How does a small helical protein grip a surface where exposed aromatic rings and backbone groups lie among charges of both signs? Rings invite nonpolar cover, while charged and polar groups need partners to replace their water. That was the problem posed by this site on a WYL domain-containing protein from Myxococcota.

The target sequence was: MDPKNRRRHRVFATKHTEYHLRADECVGVRDRTTGAWLRRHAALRLRAVQLPPIGADAEWIGRRLQFWGYATDVTTSPVTEVMRPELHALAHYVSGVRSGEIAA

The starting minibinder, 71 residues long, was: NKVSEKDLRAFLNVLKFVKRQLAFIEQLEEKYPPGKRSKEQKESIERYKKNRRKDMKKAEKMLKKLMKAAQ

Structure prediction before any mutation:
Amino acid sequence: MDPKNRRRHRVFATKHTEYHLRADECVGVRDRTTGAWLRRHAALRLRAVQLPPIGADAEWIGRRLQFWGYATDVTTSPVTEVMRPELHALAHYVSGVRSGEIAA
Amino acid sequence: NKVSEKDLRAFLNVLKFVKRQLAFIEQLEEKYPPGKRSKEQKESIERYKKNRRKDMKKAEKMLKKLMKAAQ
């Protein structure tokens, strides 16, 4: 178990959706109702999200995440929970999503 | 020759995006000054900056393409 990998990721959850983030990049999206990983979710294609640094996560409860692409953005429902991922979630993350492949 | 409107728009969108994100990073650095950051906060801010440097390199390549088309 690598607690450093877990600390480098945050999960921002709305009522229905978990957004798994590394710094300002979305690396996983999970449906909270079904537990399914949503590989085609728009947040995975967007370039950045504006977040406080780690340790100030509570400031985001009740706020909405805004994911910014070069040309578009997506705003979420309000964040209800901020947490660390369980270890098994790390295996589901999309690594290597490149800027040139965002629309794929 | 003529610069592609699509290519120009794409370049300007990247610049606008980067400008917005750099302004956000500046706000974070005001709220969490150097020397008052946890290790995890420092690593997050460093990664935000690294990602913007990648975006600026993308913008540079796009600008070079536009300049070549304008010859």

Every structure and outcome here came from computation, and none was confirmed by experiment. Each mutant was made from the best design so far, which we will call the parent.

## Mutant 1: F24Y+N51K

The predicted effect of F24Y+N51K was a large improvement in target engagement. On the binder's first helix, Phe24 had rested against target Gln50 and Leu51. Tyrosine, with its added hydroxyl, formed a hydrogen bond to the Leu51 backbone. On the second helix, Lys51 gave up asparagine's hydrogen bonds to target Asp24 and Glu25, lying against target Arg47 and bonding to its backbone. Neither edit could be credited alone, and both were carried forward.

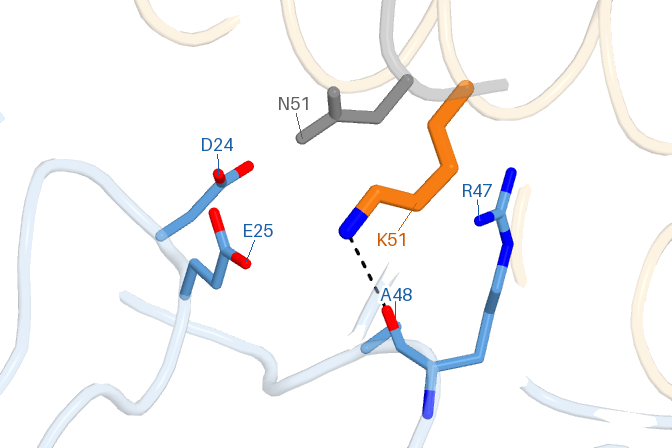
N51K is shown with the old side chain gray, the new one orange, and target Asp24, Glu25, Arg47 and Ala48 blue. Here and below, any dashes link polar atoms that lie close in one sampled model; the description keeps to bonds found in a majority of the models.

## Mutant 2: Y48K

The Y48K mutant's predicted affinity decreased. Tyr48, on the binder's second helix, had hydrogen-bonded to the backbone of target Val49 and Leu51. Lysine instead made a salt bridge with target Asp24, apparently too little compensation for those bonds. The parent stayed.

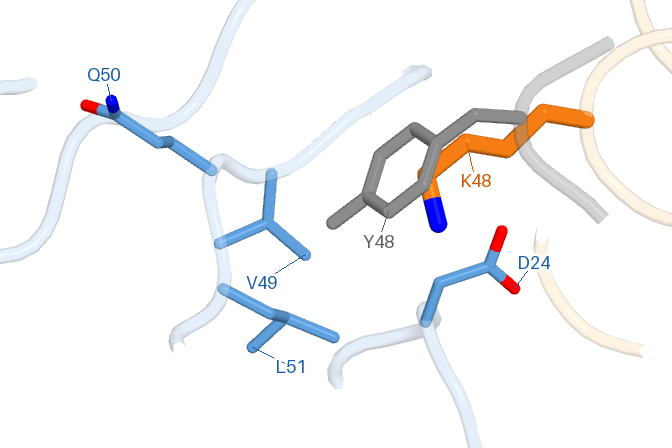
Y48K appears beside target Asp24, Val49 and Leu51.

## Mutant 3: K31Q

With K31Q, the binder was expected to bind far less tightly. Its first-helix Lys31 had formed a salt bridge with target Glu59, whereas neutral glutamine found no lasting partner. Binder Tyr48 and Lys51 also lost bonds to the target backbone, suggesting that the charge pair steadied the wider interface.

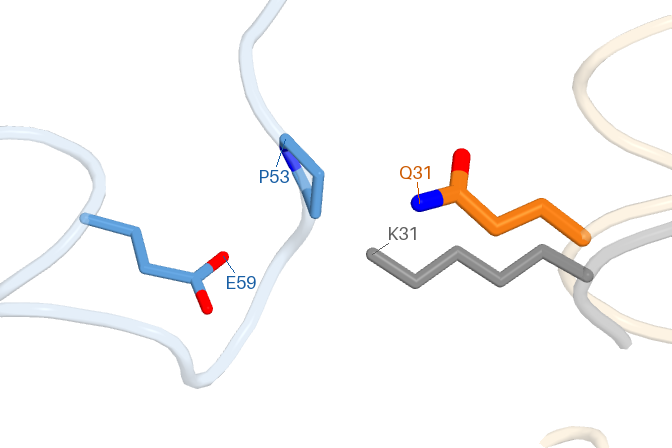
K31Q is drawn with target Pro53 and Glu59.

## Mutant 4: N13V

What N13V did to predicted binding was reduce it sharply. Asn13, on the binder's first helix, had only grazed target Tyr70 and Ala71, yet the mutant could not be placed reliably. The contacts did not explain this, though valine's branched shape may have suited the helix poorly.

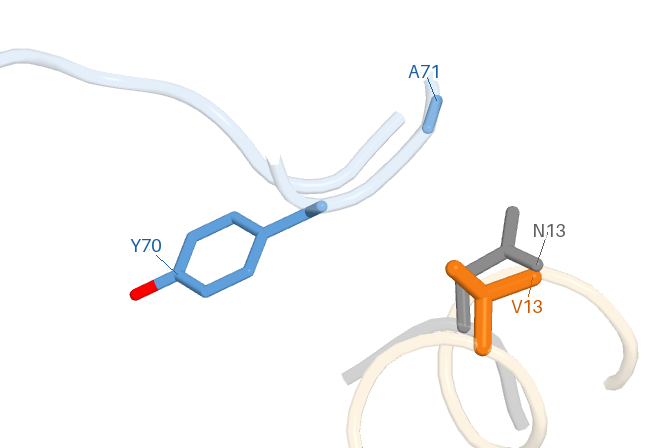
N13V is overlaid on the parent's pose near target Tyr70 and Ala71.

## Mutant 5: E40D+S44R

Next came E40D+S44R, modelled as a far looser binder than the parent. On the binder's second helix, Asp40 preserved glutamate's salt bridge with target Arg7. Binder Ser44 had touched target Pro53; arginine bonded to the neighbouring backbone but brought its charge close to target Arg10. Repulsion may have contributed, as may the loss of the bridge to target Glu59.

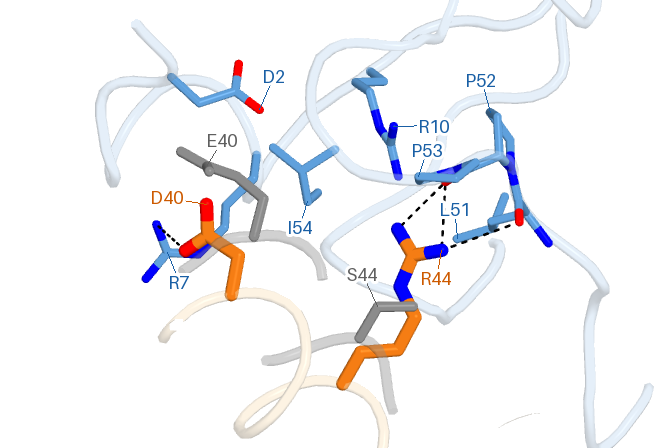
E40D+S44R is shown among target Arg7, Arg10, Pro53 and Ile54.

## Mutant 6: F17A+Y24R

Under F17A+Y24R, computed target engagement fell steeply, and no dependable binding arrangement emerged. Binder Phe17, on the first helix, had nestled among target Arg47, Ala48, Trp68, Gly69 and Tyr70, a space alanine could hardly fill. The ring of binder Tyr24 went too, so the blame could not be divided.

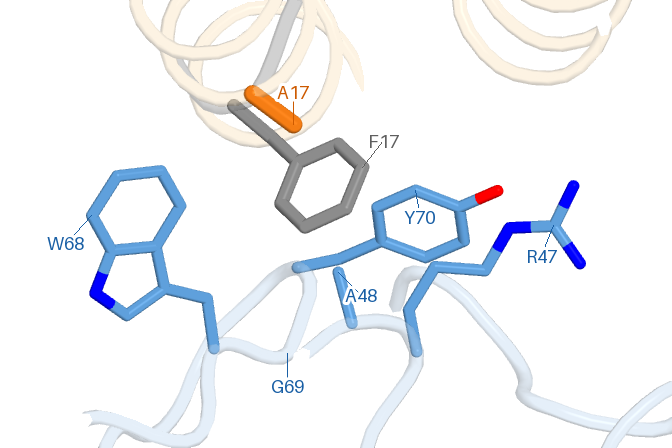
F17A is overlaid on the parent's pose beside target Arg47, Trp68 and Tyr70.

## Mutant 7: K16R+R20K

The K16R+R20K mutant's predicted affinity increased. On the binder's first helix, Lys16 had lacked a stable partner, but arginine reached both the backbone of target Tyr70 and the charge of target Asp73. Binder Lys20 kept its predecessor's contacts with target Trp68 and Asp73. Arginine's forked head at position 16 offered a plausible explanation, though it was not tested alone. This became the parent.

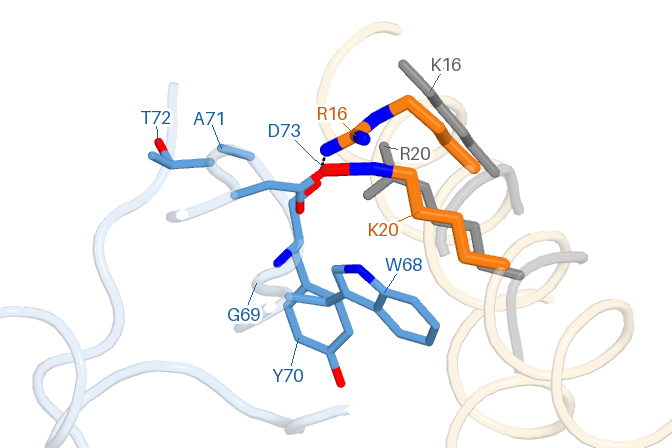
K16R+R20K appears with target Trp68, Tyr70 and Asp73.

## Mutant 8: Y24L+Y32K

With Y24L+Y32K, the binder was expected to hold much less tightly. Its Leu24 still touched target Trp68 but lacked tyrosine's bond to the target Leu51 backbone. In the binder's loop, Tyr32 had lain against target Pro53, while lysine made no persistent contact. Either lost ring could have mattered.

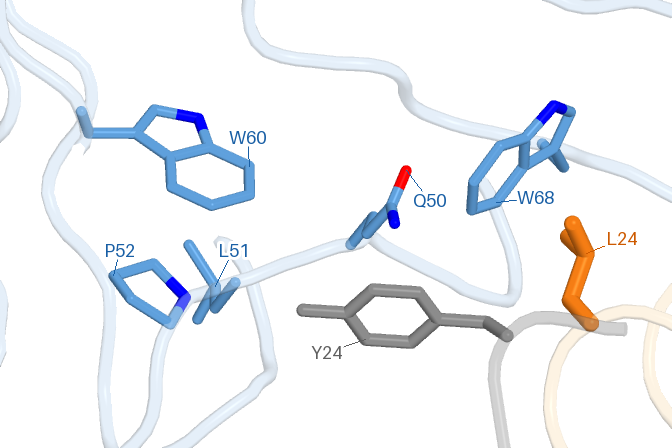
Y24L is drawn with target Gln50, Leu51 and Trp68.

## Mutant 9: D55H

What D55H did to modelled binding was improve it. Asp55, on the binder's second helix, had made a salt bridge with target Arg47. Histidine surrendered that but kept the packing and hydrogen bonding with target Tyr70, while binder Lys51 gained a bridge to target Asp24. Perhaps a ring suited that tyrosine better, or the rearranged charge pairs helped. The edit was carried forward.

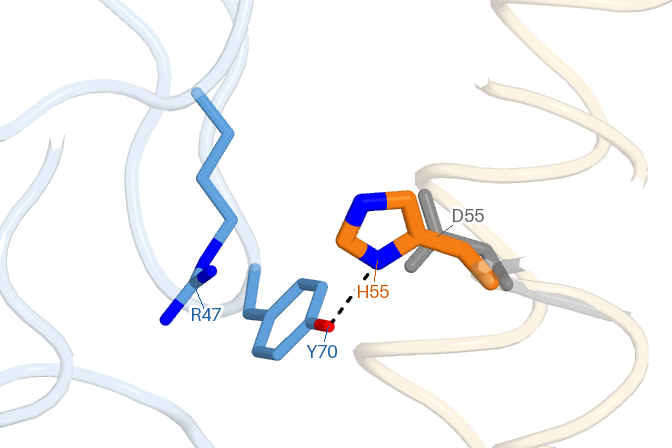
D55H is shown beside target Arg47 and Tyr70.

## Mutant 10: K31N+K51D

The K31N+K51D mutant came next and was predicted to be a far looser binder, with no trustworthy placement. Binder Lys31 had paired with target Glu59, and binder Lys51 with target Asp24 and Glu25. Removing one positive charge and reversing the other probably spoiled the match to both acidic patches.

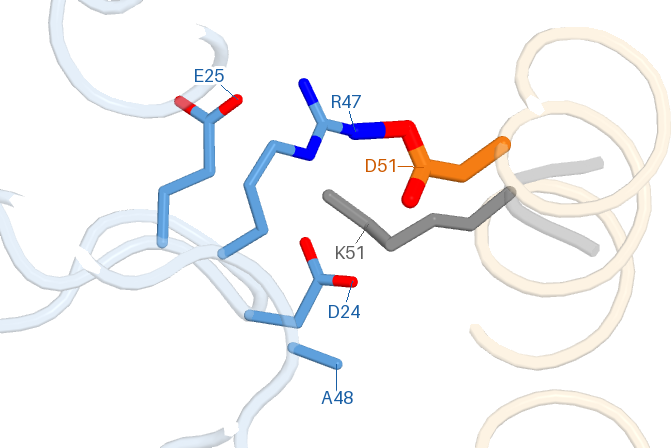
K51D appears with target Asp24, Glu25 and Arg47.

## Mutant 11: Q21I+E40D

Predicted target engagement with Q21I+E40D was comparable to the parent's, and neither edit was kept. On the binder's first helix, Ile21 touched target Trp68 as glutamine had. Binder Asp40 retained contact with target Ile54 and added a bridge to target Arg7. That tolerance pointed toward S44R as the likelier culprit in mutant 5.

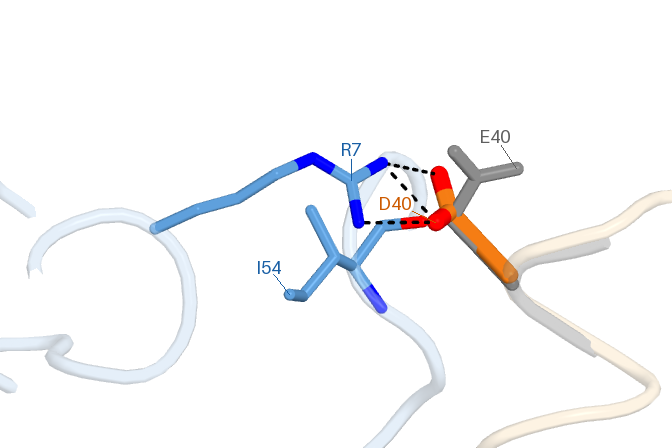
E40D is drawn with target Arg7 and Ile54.

## Mutant 12: N13D

The N13D mutant's computed affinity was maintained, and the parent stayed. Aspartate kept asparagine's contact with target Tyr70 and also touched target Ala71. Set beside the valine result, this suggested that an asparagine-like shape or polarity mattered more here than charge.

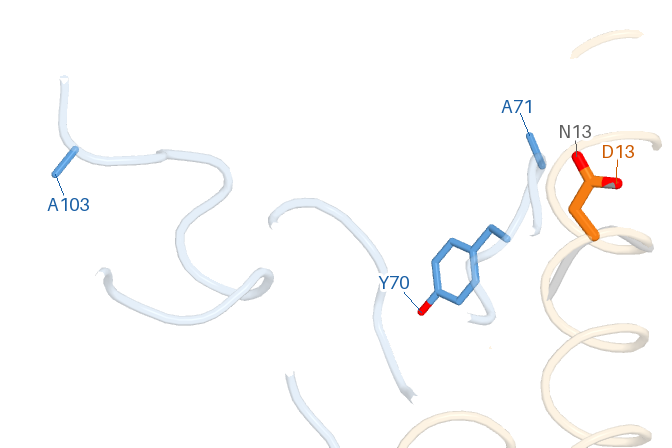
N13D is shown near target Tyr70, Ala71 and Ala103.

## Mutant 13: F17A+Y32L

With F17A+Y32L, binding was expected to be far weaker, and the binder found no convincing position. The edits removed the rings that had covered the target's Trp68 to Tyr70 stretch and its Pro53. Lost packing was the likely cause, although F17A again came with a second edit.

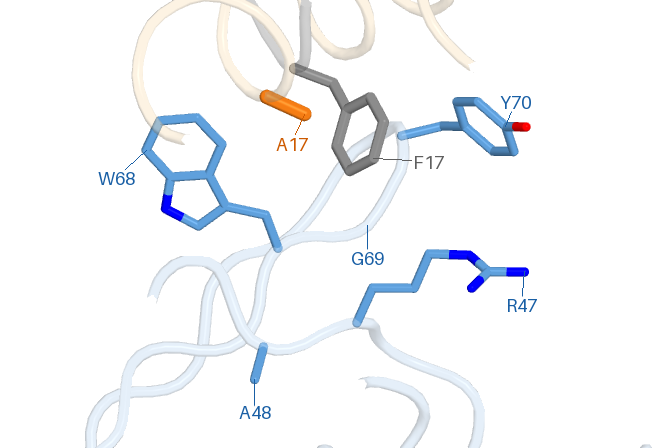
F17A is superimposed on the parent's pose near target Ala48, Trp68 and Tyr70.

## Mutant 14: Q21Y+Y24F

What Q21Y+Y24F did to predicted binding was cut it substantially. Binder Tyr21 kept contact with target Trp68 and reached target Ala48, which binder Lys51 no longer touched. Binder Phe24 still packed but lost the hydrogen bond to target Leu51. Crowding, the missing hydroxyl, or both could have been responsible.

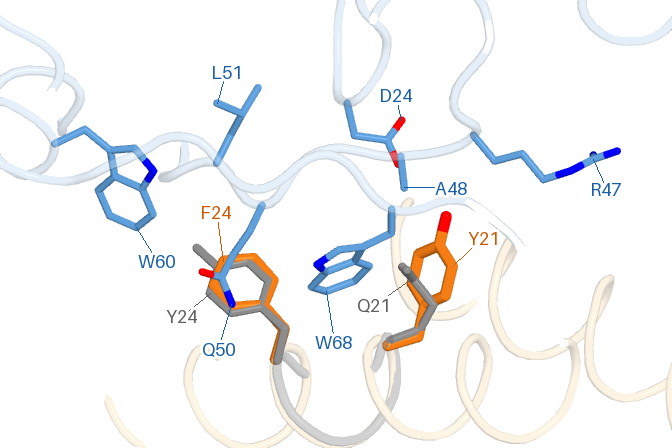
Q21Y+Y24F appears among target Ala48, Leu51, Trp60 and Trp68.

## Mutant 15: Y32F

Here the edit was Y32F, and the result was modelled as a far looser binder. Both rings lay against target Pro53, so the local contacts did not explain the drop. Packing shifted elsewhere, hinting that the hydroxyl helped position the binder's loop and helices.

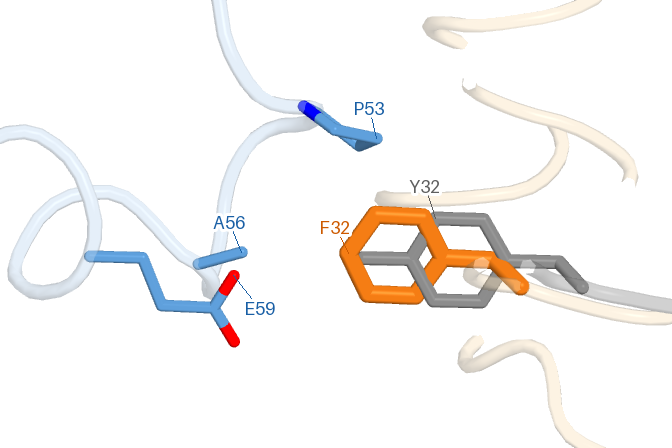
Y32F is drawn with target Pro53, Ala56 and Glu59.

## Mutant 16: N13E+Y32F

The computed effect of N13E+Y32F was a large reduction in target engagement. Binder Glu13 added contact with target Ala71, as aspartate had, and binder Phe32 remained on target Pro53. Since Y32F alone had been so costly, glutamate need not have been at fault.

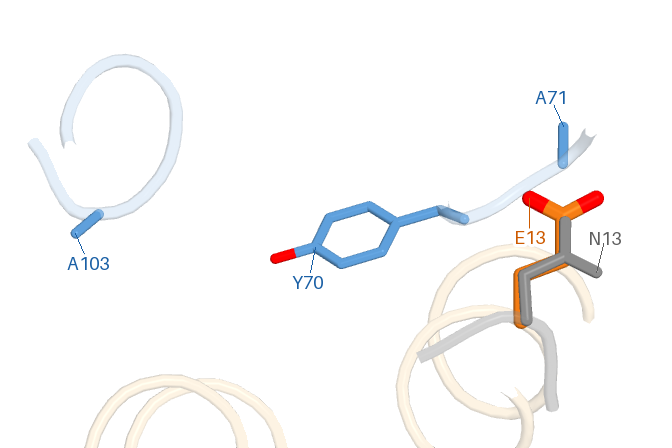
N13E is shown near target Tyr70, Ala71 and Ala103.

## Mutant 17: V14L+Y24F

The V14L+Y24F mutant's predicted affinity decreased. On the binder's first helix, Leu14 touched target Tyr70 as valine had, while Phe24 again lacked the bond to the target Leu51 backbone. That repetition implicated the hydroxyl without isolating it.

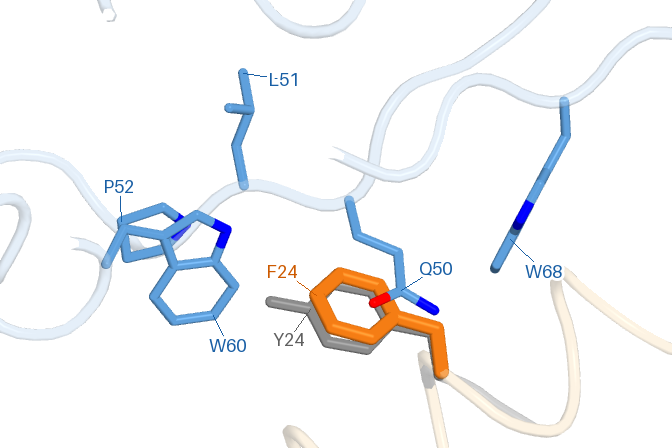
Y24F appears beside target Gln50, Leu51, Trp60 and Trp68.

## What the predictions favored

The best design carried K16R+R20K+F24Y+N51K+D55H and was predicted to bind far better than the start.

Its sequence was: NKVSEKDLRAFLNVLRFVKKQLAYIEQLEEKYPPGKRSKEQKESIERYKKKRRKHMKKAEKMLKKLMKAAQ

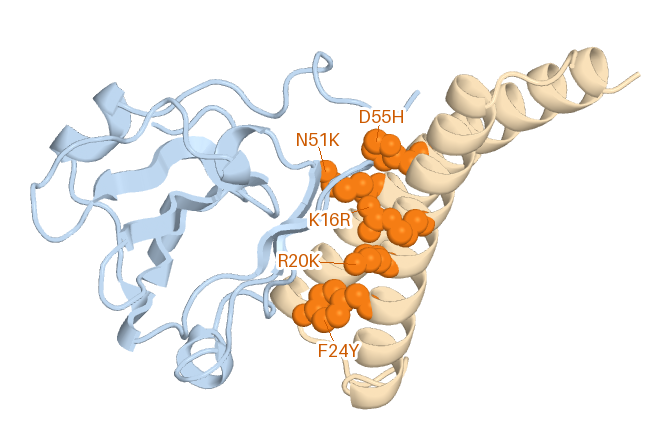
The final complex is shown with the target pale blue, the binder pale orange, and side chains changed from the start as orange spheres.

So what did this target want? The predictions favored aromatic side chains across the binder's face: Phe17 against the target's Trp68 to Tyr70 stretch, Tyr24 and Tyr48 bonding to the backbone around target Leu51, and Tyr32, hydroxyl included, on target Pro53. Single edits supported binder positions 32 and 48, while the case for 17 and 24 rested on paired edits. At binder position 55, histidine was preferred to aspartate beside target Tyr70.

They also favored positive charges facing the target's acids: binder Lys31 at Glu59, binder Lys51 at Asp24 and Glu25, and binder Arg16 and Lys20 at Asp73. Of these, only Lys31 was tested alone.

The predictions argued against stripping those rings, hydroxyls or charges, against valine at binder position 13, and probably against arginine at binder position 44, near target Arg10. A new salt bridge did not guarantee better predicted binding, especially when it cost hydrogen bonds to the target's backbone.